A surface that sets acidic side chains beside hydrophobic ones poses two chemical problems at once: a binder has to cover the nonpolar groups without leaving nearby charges buried and unpaired. The DUF2750 domain-containing protein of Microbulbifer agarilyticus presents such a site, and the binder here is a nanobody of 124 residues. All structures and outcomes that follow are computed predictions, and no binding has been measured.

Target sequence: MDDTPEEAQQRHLLFMQHLIEHGVAWALHNGEGLANWQTGDGDLLLPLWSSCNAAESALANFEGYEPIQIGKKDLLDQVLPAAESHGMWIGTNLNSSLAGLDVPAAYLKEVVSSGRSS

Starting nanobody: QVQLVESGGSLVQPGGSLRLSCAASGRTSRVKRMGWFRQAPGKEREFVAAISLSDGTTNYADSAKGRFTLSRDNTKNTVYLQMNSLKPDDTAVYYCAAGGEGVNIYNEFLYFYWGQGTQVTVSS

The predicted pose of the binder on its target:
């Protein structure tokens, strides 16, 4: 399924709005860790979603995974710092084909910790 | 990680000109767009101008059109904002920003690398 620039931007901005307003995100988890992969250019990518339904749309790509909500404390103390230390990129509301925009984990950590939407 | 370093901010009289520079360094392979935002005291940060590094297409906020020109060097790692006919309302901290591909380039949340800012002050 192809993605258009407009659709990808809309999902990304929805993710950013939700993250700023609520400080939570959804990921896919298999009991050992969060879904992530190496892209063709060598970067590590961790997908996050703004809703359970958005994360569920990608489940066909991952055997044995289920959605998990990551609260603000875990996002700030665990998930984003770990992603930043590995130089990871965060896929933001990727579609069912795992297409969409991504941003550096360090950028999202700054956004969540600054509270810019308040 | 990419670092953006702005320079060229100064105090100038109304009607004067300034040229701001932003040099990008580090792993720039995902940087496809660079631009400028500004924030005056007590105001929200606002879009000024952006340039696509792939085809050189520029976009300007209405407040900048006709007075400001955004350009880049041949290496595509440095962008310049030529500001002419400066007014007191242009007084602000000017931030360089970088992001990926996109069509709606005015939203600050489409830019994921930011400089520290350079102060431009326009006063008599």
């Amino acid at each position: 399924m192809d993605d258009t620039p407009e659709e990808a931007q809309q999902r990304h901005l929805l993710f950013m709005q939700h993250l700023i307003e609520h400080g939570v995100a959804w990921a896919l988890h298999n009991g050992e860790g969060l879904a992530n992969w190496q892209t063709g250019d060598g970067d590590l990518l961790l997908p996050l979603w703004s809703s359970c339904n958005a994360a569920e749309s990608a489940l066909a790509n991952f055997e044995g995974y289920e959605p998990i909500q990551i609260g603000k404390k875990d996002l700030l103390d665990q998930v984003l710092p770990a992603a930043e230390s590995h130089g990871m990129w965060i896929g933001t509301n990727l579609n069912s084909s795992l297409a969409g925009l991504d941003v550096p984990a360090a950028y999202l950590k700054e956004v969540v910790s600054s509270g810019r939407s308040s | 990680q990419v670092q953006l370093v702005e320079s060229g901010g100064s105090l100038v009289q109304p009607g004067g000109s300034l040229r701001l520079s932003c040099a990008a360094s580090g792993r720039t392979s995902r940087v496809k767009r660079m631009g400028w935002f500004r924030q005056a005291p007590g105001k929200e940060r606002e879009f000024v101008a952006a340039i696509s590094l792939s085809d050189g297409t520029t976009n300007y906020a209405d407040s900048a059109k006709g007075r400001f020109t955004l350009s880049r060097d041949n290496t595509k790692n440095t962008v310049y904002l030529q500001m002419n006919s400066l007014k007191p309302d242009d007084t602000a901290v000017y931030y360089c920003a970088a992001g990926g591909e996109g069509v709606n380039i005015y939203n600050e949340f489409l830019y994921f690398y930011w400089g520290q800012g350079t102060q431009v002050t326009v006063s008599s």

Residues are numbered sequentially along each chain, without an antibody numbering scheme. In the starting model, the nanobody's CDR1 meets the acidic part of the site. R27 forms a salt bridge with target D43, while R30 pairs with target D43 and D102 and lies against target W89.

CDR3 covers the helices and the adjoining strands. On the helical side, binder V103 touches target E6, binder N104 makes a backbone hydrogen bond with target Q9, and binder N107, F109 and L110 spread over target Q9, H12, L13, M16 and I20. Binder F112 and Y113 reach the patch around target P104. Each round edits the best design so far, called the baseline, and is judged against it.

Round 1 makes R30N in CDR1 and Y113L in CDR3, and the design ranks far lower. The model can no longer place the nanobody with confidence. Asparagine lacks the charge and reach with which R30 engages target D43, D102 and W89, and leucine removes the ring that rests on target P104. Either loss could matter, and this pair cannot separate them. Both edits are discarded.

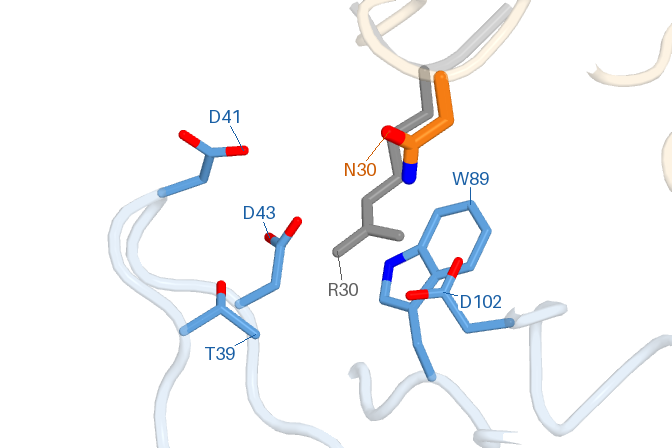
R30N near target D41, D43, W89 and D102, with the old side chain in gray, the new one in orange and target residues in blue. These views use one predicted model apiece and draw its polar contacts as dashes; a bond that most other predictions lack is treated as absent in the text.

Round 2 makes F112Y in CDR3, and predicted affinity is higher. Tyrosine sits against target W89, V103, P104 and Y107, just as phenylalanine does. The edit keeps the flat ring that suits these largely nonpolar neighbours and adds a hydroxyl. That group may be comfortable at the edge of the patch, although no new hydrogen bond appears to explain the gain. Y112 enters the baseline.

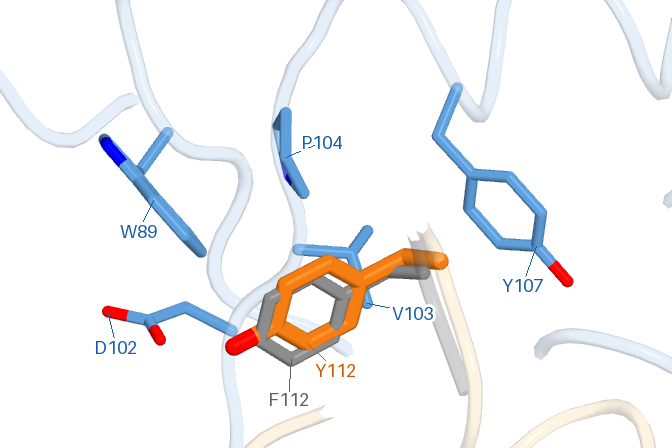
F112Y with target W89, D102, V103, P104 and Y107.

Round 3 combines F109Y/Y111F in CDR3, and the modelled interface improves. Y109 retains the backbone hydrogen bond with target H12 and the contact with target M16 and I20. F111, like the tyrosine it replaces, only grazes target Y107. Elsewhere, binder N104 loses its backbone hydrogen bond with target Q9. These contacts do not account for the improvement, and neither edit can be credited alone. Both are carried forward.

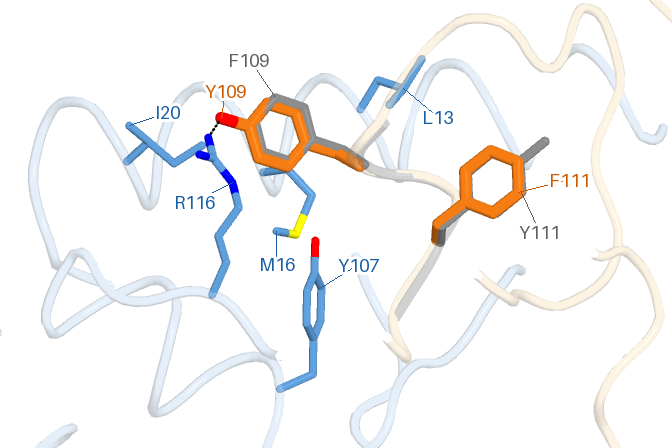
F109Y/Y111F with target L13, M16, I20, Y107 and R116.

Round 4 tries N104L in CDR3, which ranks lower. The asparagine now just brushes target Q9, and the leucine finds no lasting contact, although neighbouring binder V103 comes to rest on Q9. A small polar residue may suit this stretch of loop better than a hydrophobic one. N104 stays.

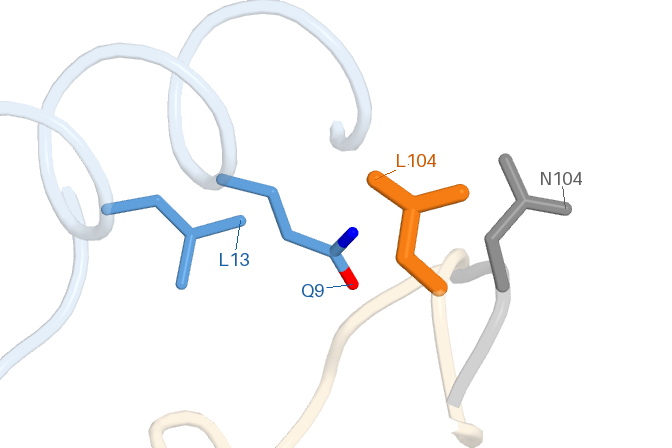
N104L with target Q9 and L13.

Round 5 makes F111W, and predicted affinity is much lower. F111 has only a glancing contact with target Y107, yet with tryptophan the model finds no reliable arrangement of the complex. One inference is that this position helps shape CDR3 and cannot accommodate the larger double ring. The baseline keeps F111.

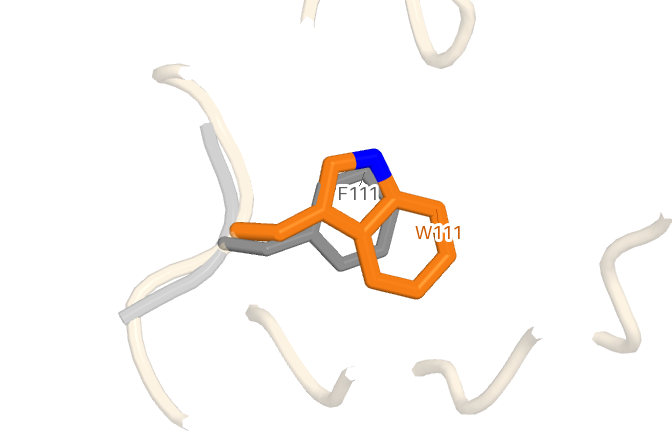
F111W, with no target residue close enough to be drawn.

Round 6 introduces Y112M, and the modelled interface deteriorates sharply. Methionine still reaches target W89, V103, P104 and Y107, so the partners are unchanged. A flexible chain probably covers them less well than a rigid aromatic face, and it has more freedom to lose on binding. The edit is dropped.

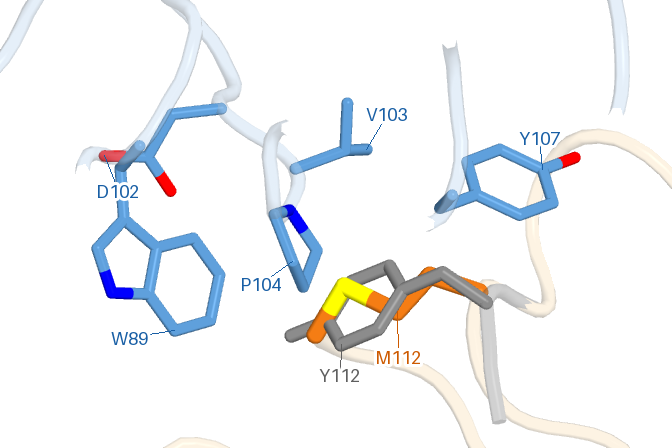
Y112M with target W89, D102, V103, P104 and Y107.

Round 7 makes Y112W, and the design ranks far lower. Tryptophan also touches target W89, V103, P104 and Y107, so neither aromatic character nor reaching these residues is enough. Taken together, the variants suggest a space shaped for a single six-membered ring, which the broader indole fits poorly. Y112 remains.

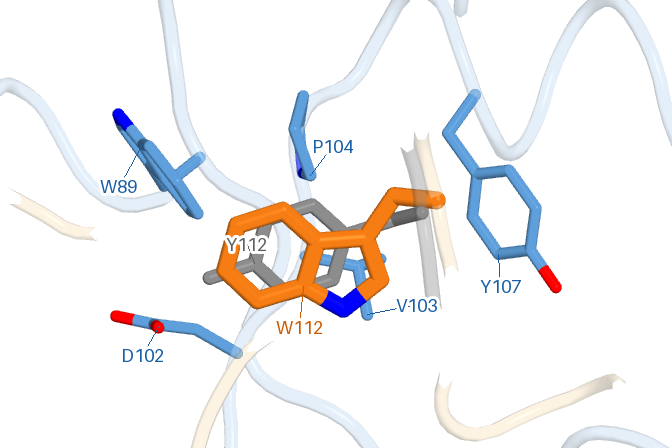
Y112W with target W89, D102, V103, P104 and Y107.

Round 8 tests Y113L alone, and predicted affinity is lower. Tyrosine lies against target P104, whereas the shorter leucine makes no consistent contact. Aromatic faces pair well with proline rings, and losing this pairing is the likely cost. The milder result hints that R30N contributes to the large loss in round 1, though the baselines differ. Y113 is retained.

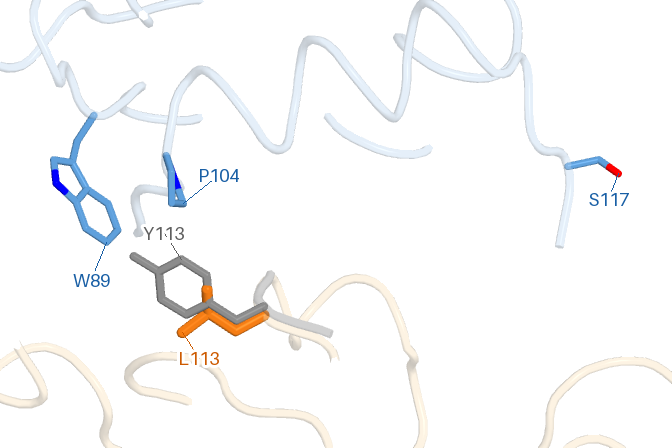
Y113L with target W89, P104 and S117.

In round 9, E108W in CDR3 ranks far lower. The glutamate scarcely reaches target Y107, but replacing it leaves the model unsure how the two proteins meet. A bulky, mostly nonpolar ring in place of a flexible acid may crowd the edge of the interface or disturb the loop. The edit is not kept.

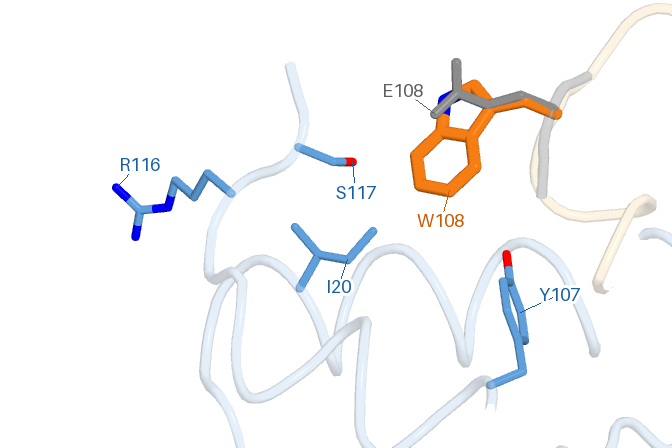
E108W with target I20, Y107, R116 and S117.

Round 10 makes G102K in CDR3, and the modelled interface deteriorates. Glycine sits at the fringe of target Q9, while lysine extends to target L101. The new contact brings no salt bridge, and the loop gives up the backbone freedom of glycine, which together may outweigh the added surface. Binder G102 stays.

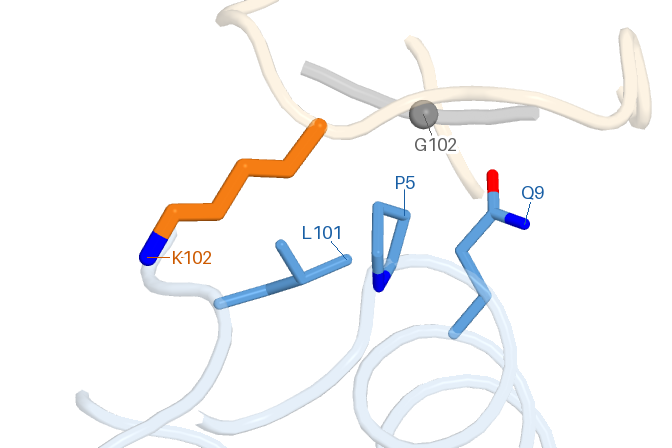
G102K with target P5, Q9 and L101.

Round 11 reverses a charge in CDR1 with R33E, and predicted affinity is higher. Neither arginine nor glutamate has a persistent contact with the target, so the contacts offer no explanation. An indirect effect is possible, perhaps on how the binder's loops settle in a stretch that also holds R30 and K32. E33 joins the baseline.

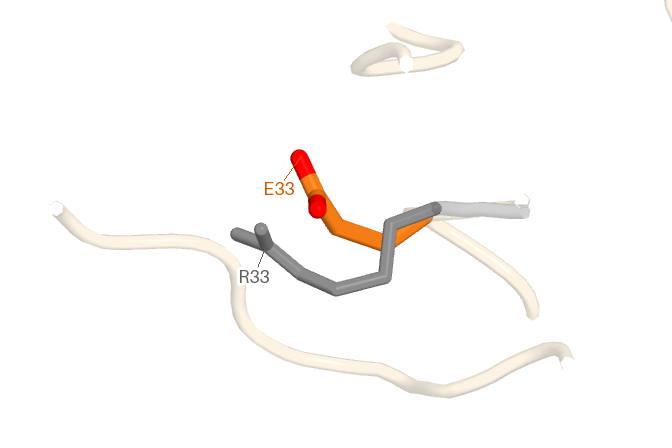
R33E, with no target residue near enough to be shown.

Round 12 makes L110I in CDR3, and the design ranks lower. Both isomers lie against target Q9 and L13 and are similarly hydrophobic. Isoleucine branches closer to the backbone, however, which may worsen its fit against the helix or strain the loop. The baseline keeps L110.

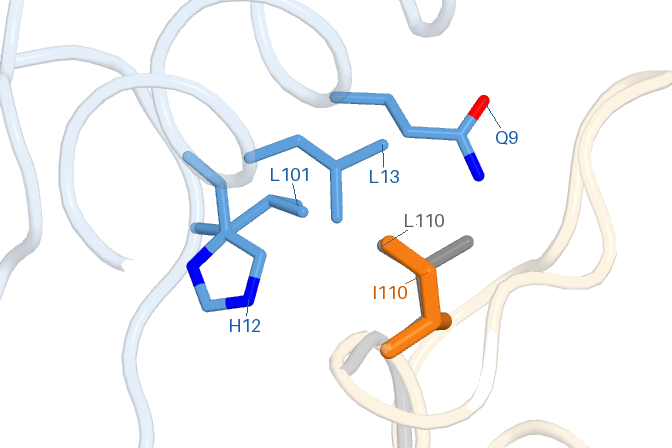
L110I with target Q9, H12, L13 and L101.

Round 13 pairs N104L/L110I, and predicted affinity is much lower. Binder N104 has no stable contact in this baseline, whereas L104 touches target E6 and makes a backbone hydrogen bond with target Q9. I110 stays against target Q9 and L13. Binder I105 takes over from binder N107 at target L13, and binder E108 gains a backbone hydrogen bond with target Y107.

These shifts suggest a rearranged loop whose new contacts do not repay the change. The loss exceeds that of L110I alone, consistent with a cost from each edit, and neither is adopted.

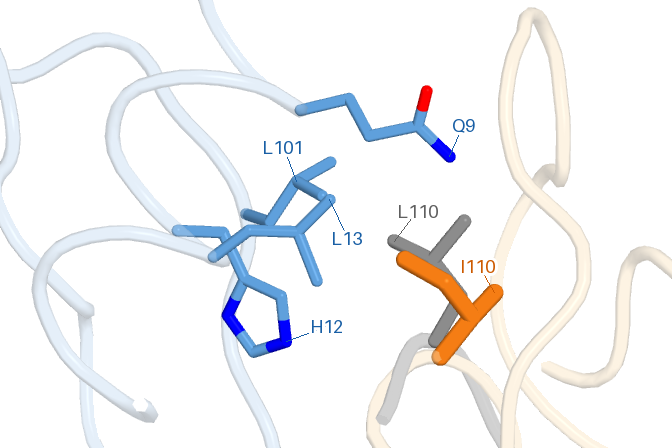
L110I, one edit of the pair, with target Q9, H12, L13 and L101.

Round 14 applies N104L alone to the baseline containing E33, and the design ranks lower. Leucine reaches target E6, where asparagine has no regular partner, and binder L110 gains contact with target H12. As in round 4, leucine is disfavored despite different contacts, which points toward the loop's own preferences. N104 is again retained.

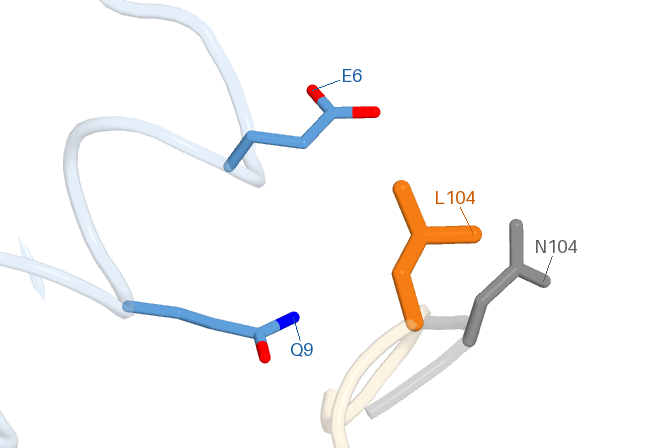
N104L with target E6 and Q9.

Round 15 combines T57S/N104L, and the modelled interface deteriorates. Position 57, in CDR2, stays clear of steady contact as either threonine or serine. L104 meets target P5 and E6 and forms the backbone hydrogen bond with target Q9. The result resembles that of N104L alone, so removing the threonine methyl shows no clear effect of its own. Both edits are set aside.

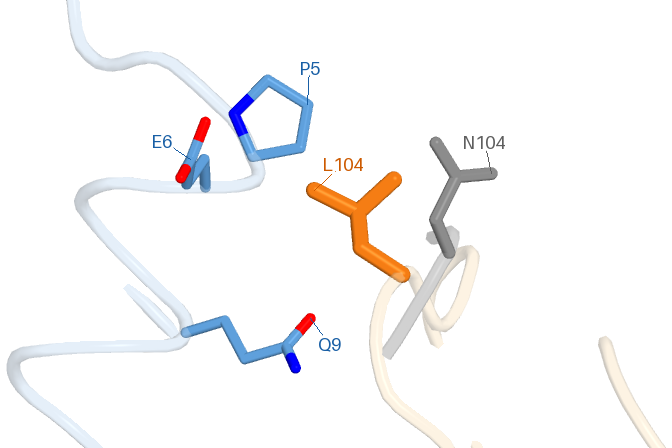
N104L, one edit of the pair, with target P5, E6 and Q9.

Round 16 makes K32R/L110I, and predicted affinity is far lower. Position 32 in CDR1 keeps its positive charge and has no sustained target contact before or after, while I110 still touches target Q9 and L13. Since L110I alone costs less on this baseline, K32R appears to add a penalty in this combination, one the contacts do not explain. The baseline is unchanged.

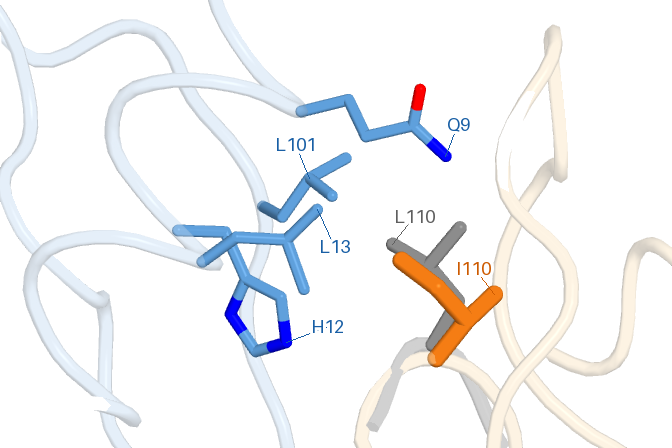
L110I, one edit of the pair, beside target Q9, H12, L13 and L101.

Round 17 introduces E108P, which ranks lower. Proline, like glutamate, only skims target Y107. It removes a negative charge and restricts the backbone, either of which could be costly. With two very different replacements disfavored, the glutamate itself may be useful to this part of the loop, and it stays.

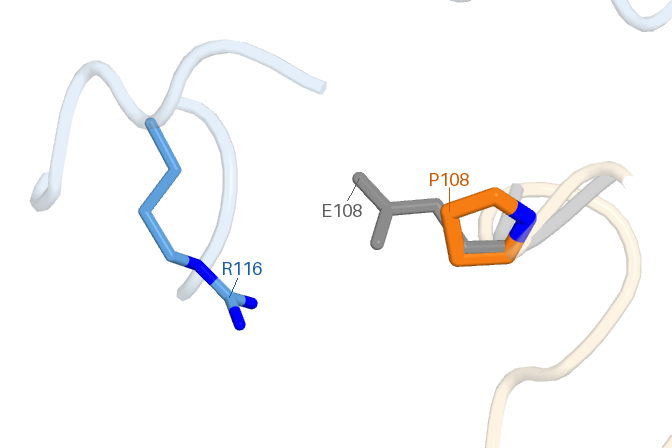
E108P with target R116.

The best design overall is the baseline established in round 11. It carries R33E/F109Y/Y111F/F112Y, ranks far higher than the starting nanobody, and has a confidently predicted interface.

Final nanobody: QVQLVESGGSLVQPGGSLRLSCAASGRTSRVKEMGWFRQAPGKEREFVAAISLSDGTTNYADSAKGRFTLSRDNTKNTVYLQMNSLKPDDTAVYYCAAGGEGVNIYNEYLFYYWGQGTQVTVSS

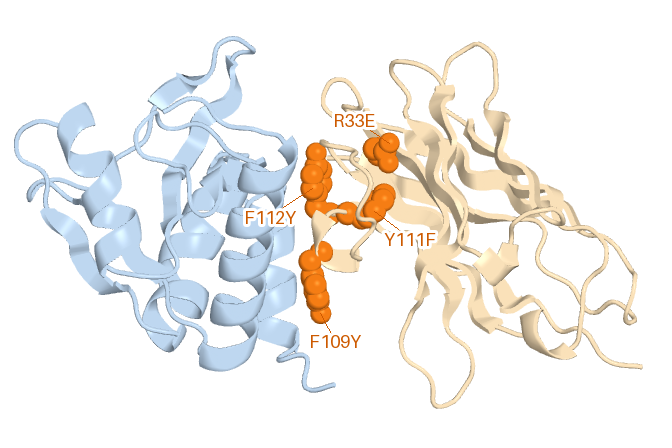
The final complex, with the target in pale blue, the binder in pale orange and the side chains that differ from the start as orange spheres.

For this target, the predictions favor positive charge against the acidic patch and closely fitted rings against the hydrophobic one. Binder R27 and R30 supply the charge for target D43, with R30 also engaging target D102 and W89, although neither arginine is tested alone. At binder position 112, facing target W89, V103, P104 and Y107, tyrosine is preferred to phenylalanine and strongly preferred to methionine or tryptophan. Binder position 113 favors its aromatic ring over leucine for covering target P104.

Along the helical side, the favored design places Y109 against target H12, M16 and I20, and leucine in preference to isoleucine at binder position 110 against target Q9 and L13. Binder V103 and N107 complete this face at target P5 and L13.

Residues with little or no target contact also count. The predictions favor glutamate at binder positions 33 and 108, glycine at 102 and asparagine at 104, with F111 accepted alongside Y109. They argue most strongly against tryptophan at binder positions 108, 111 and 112, and against assuming that extra bulk or extra contacts make a better fit.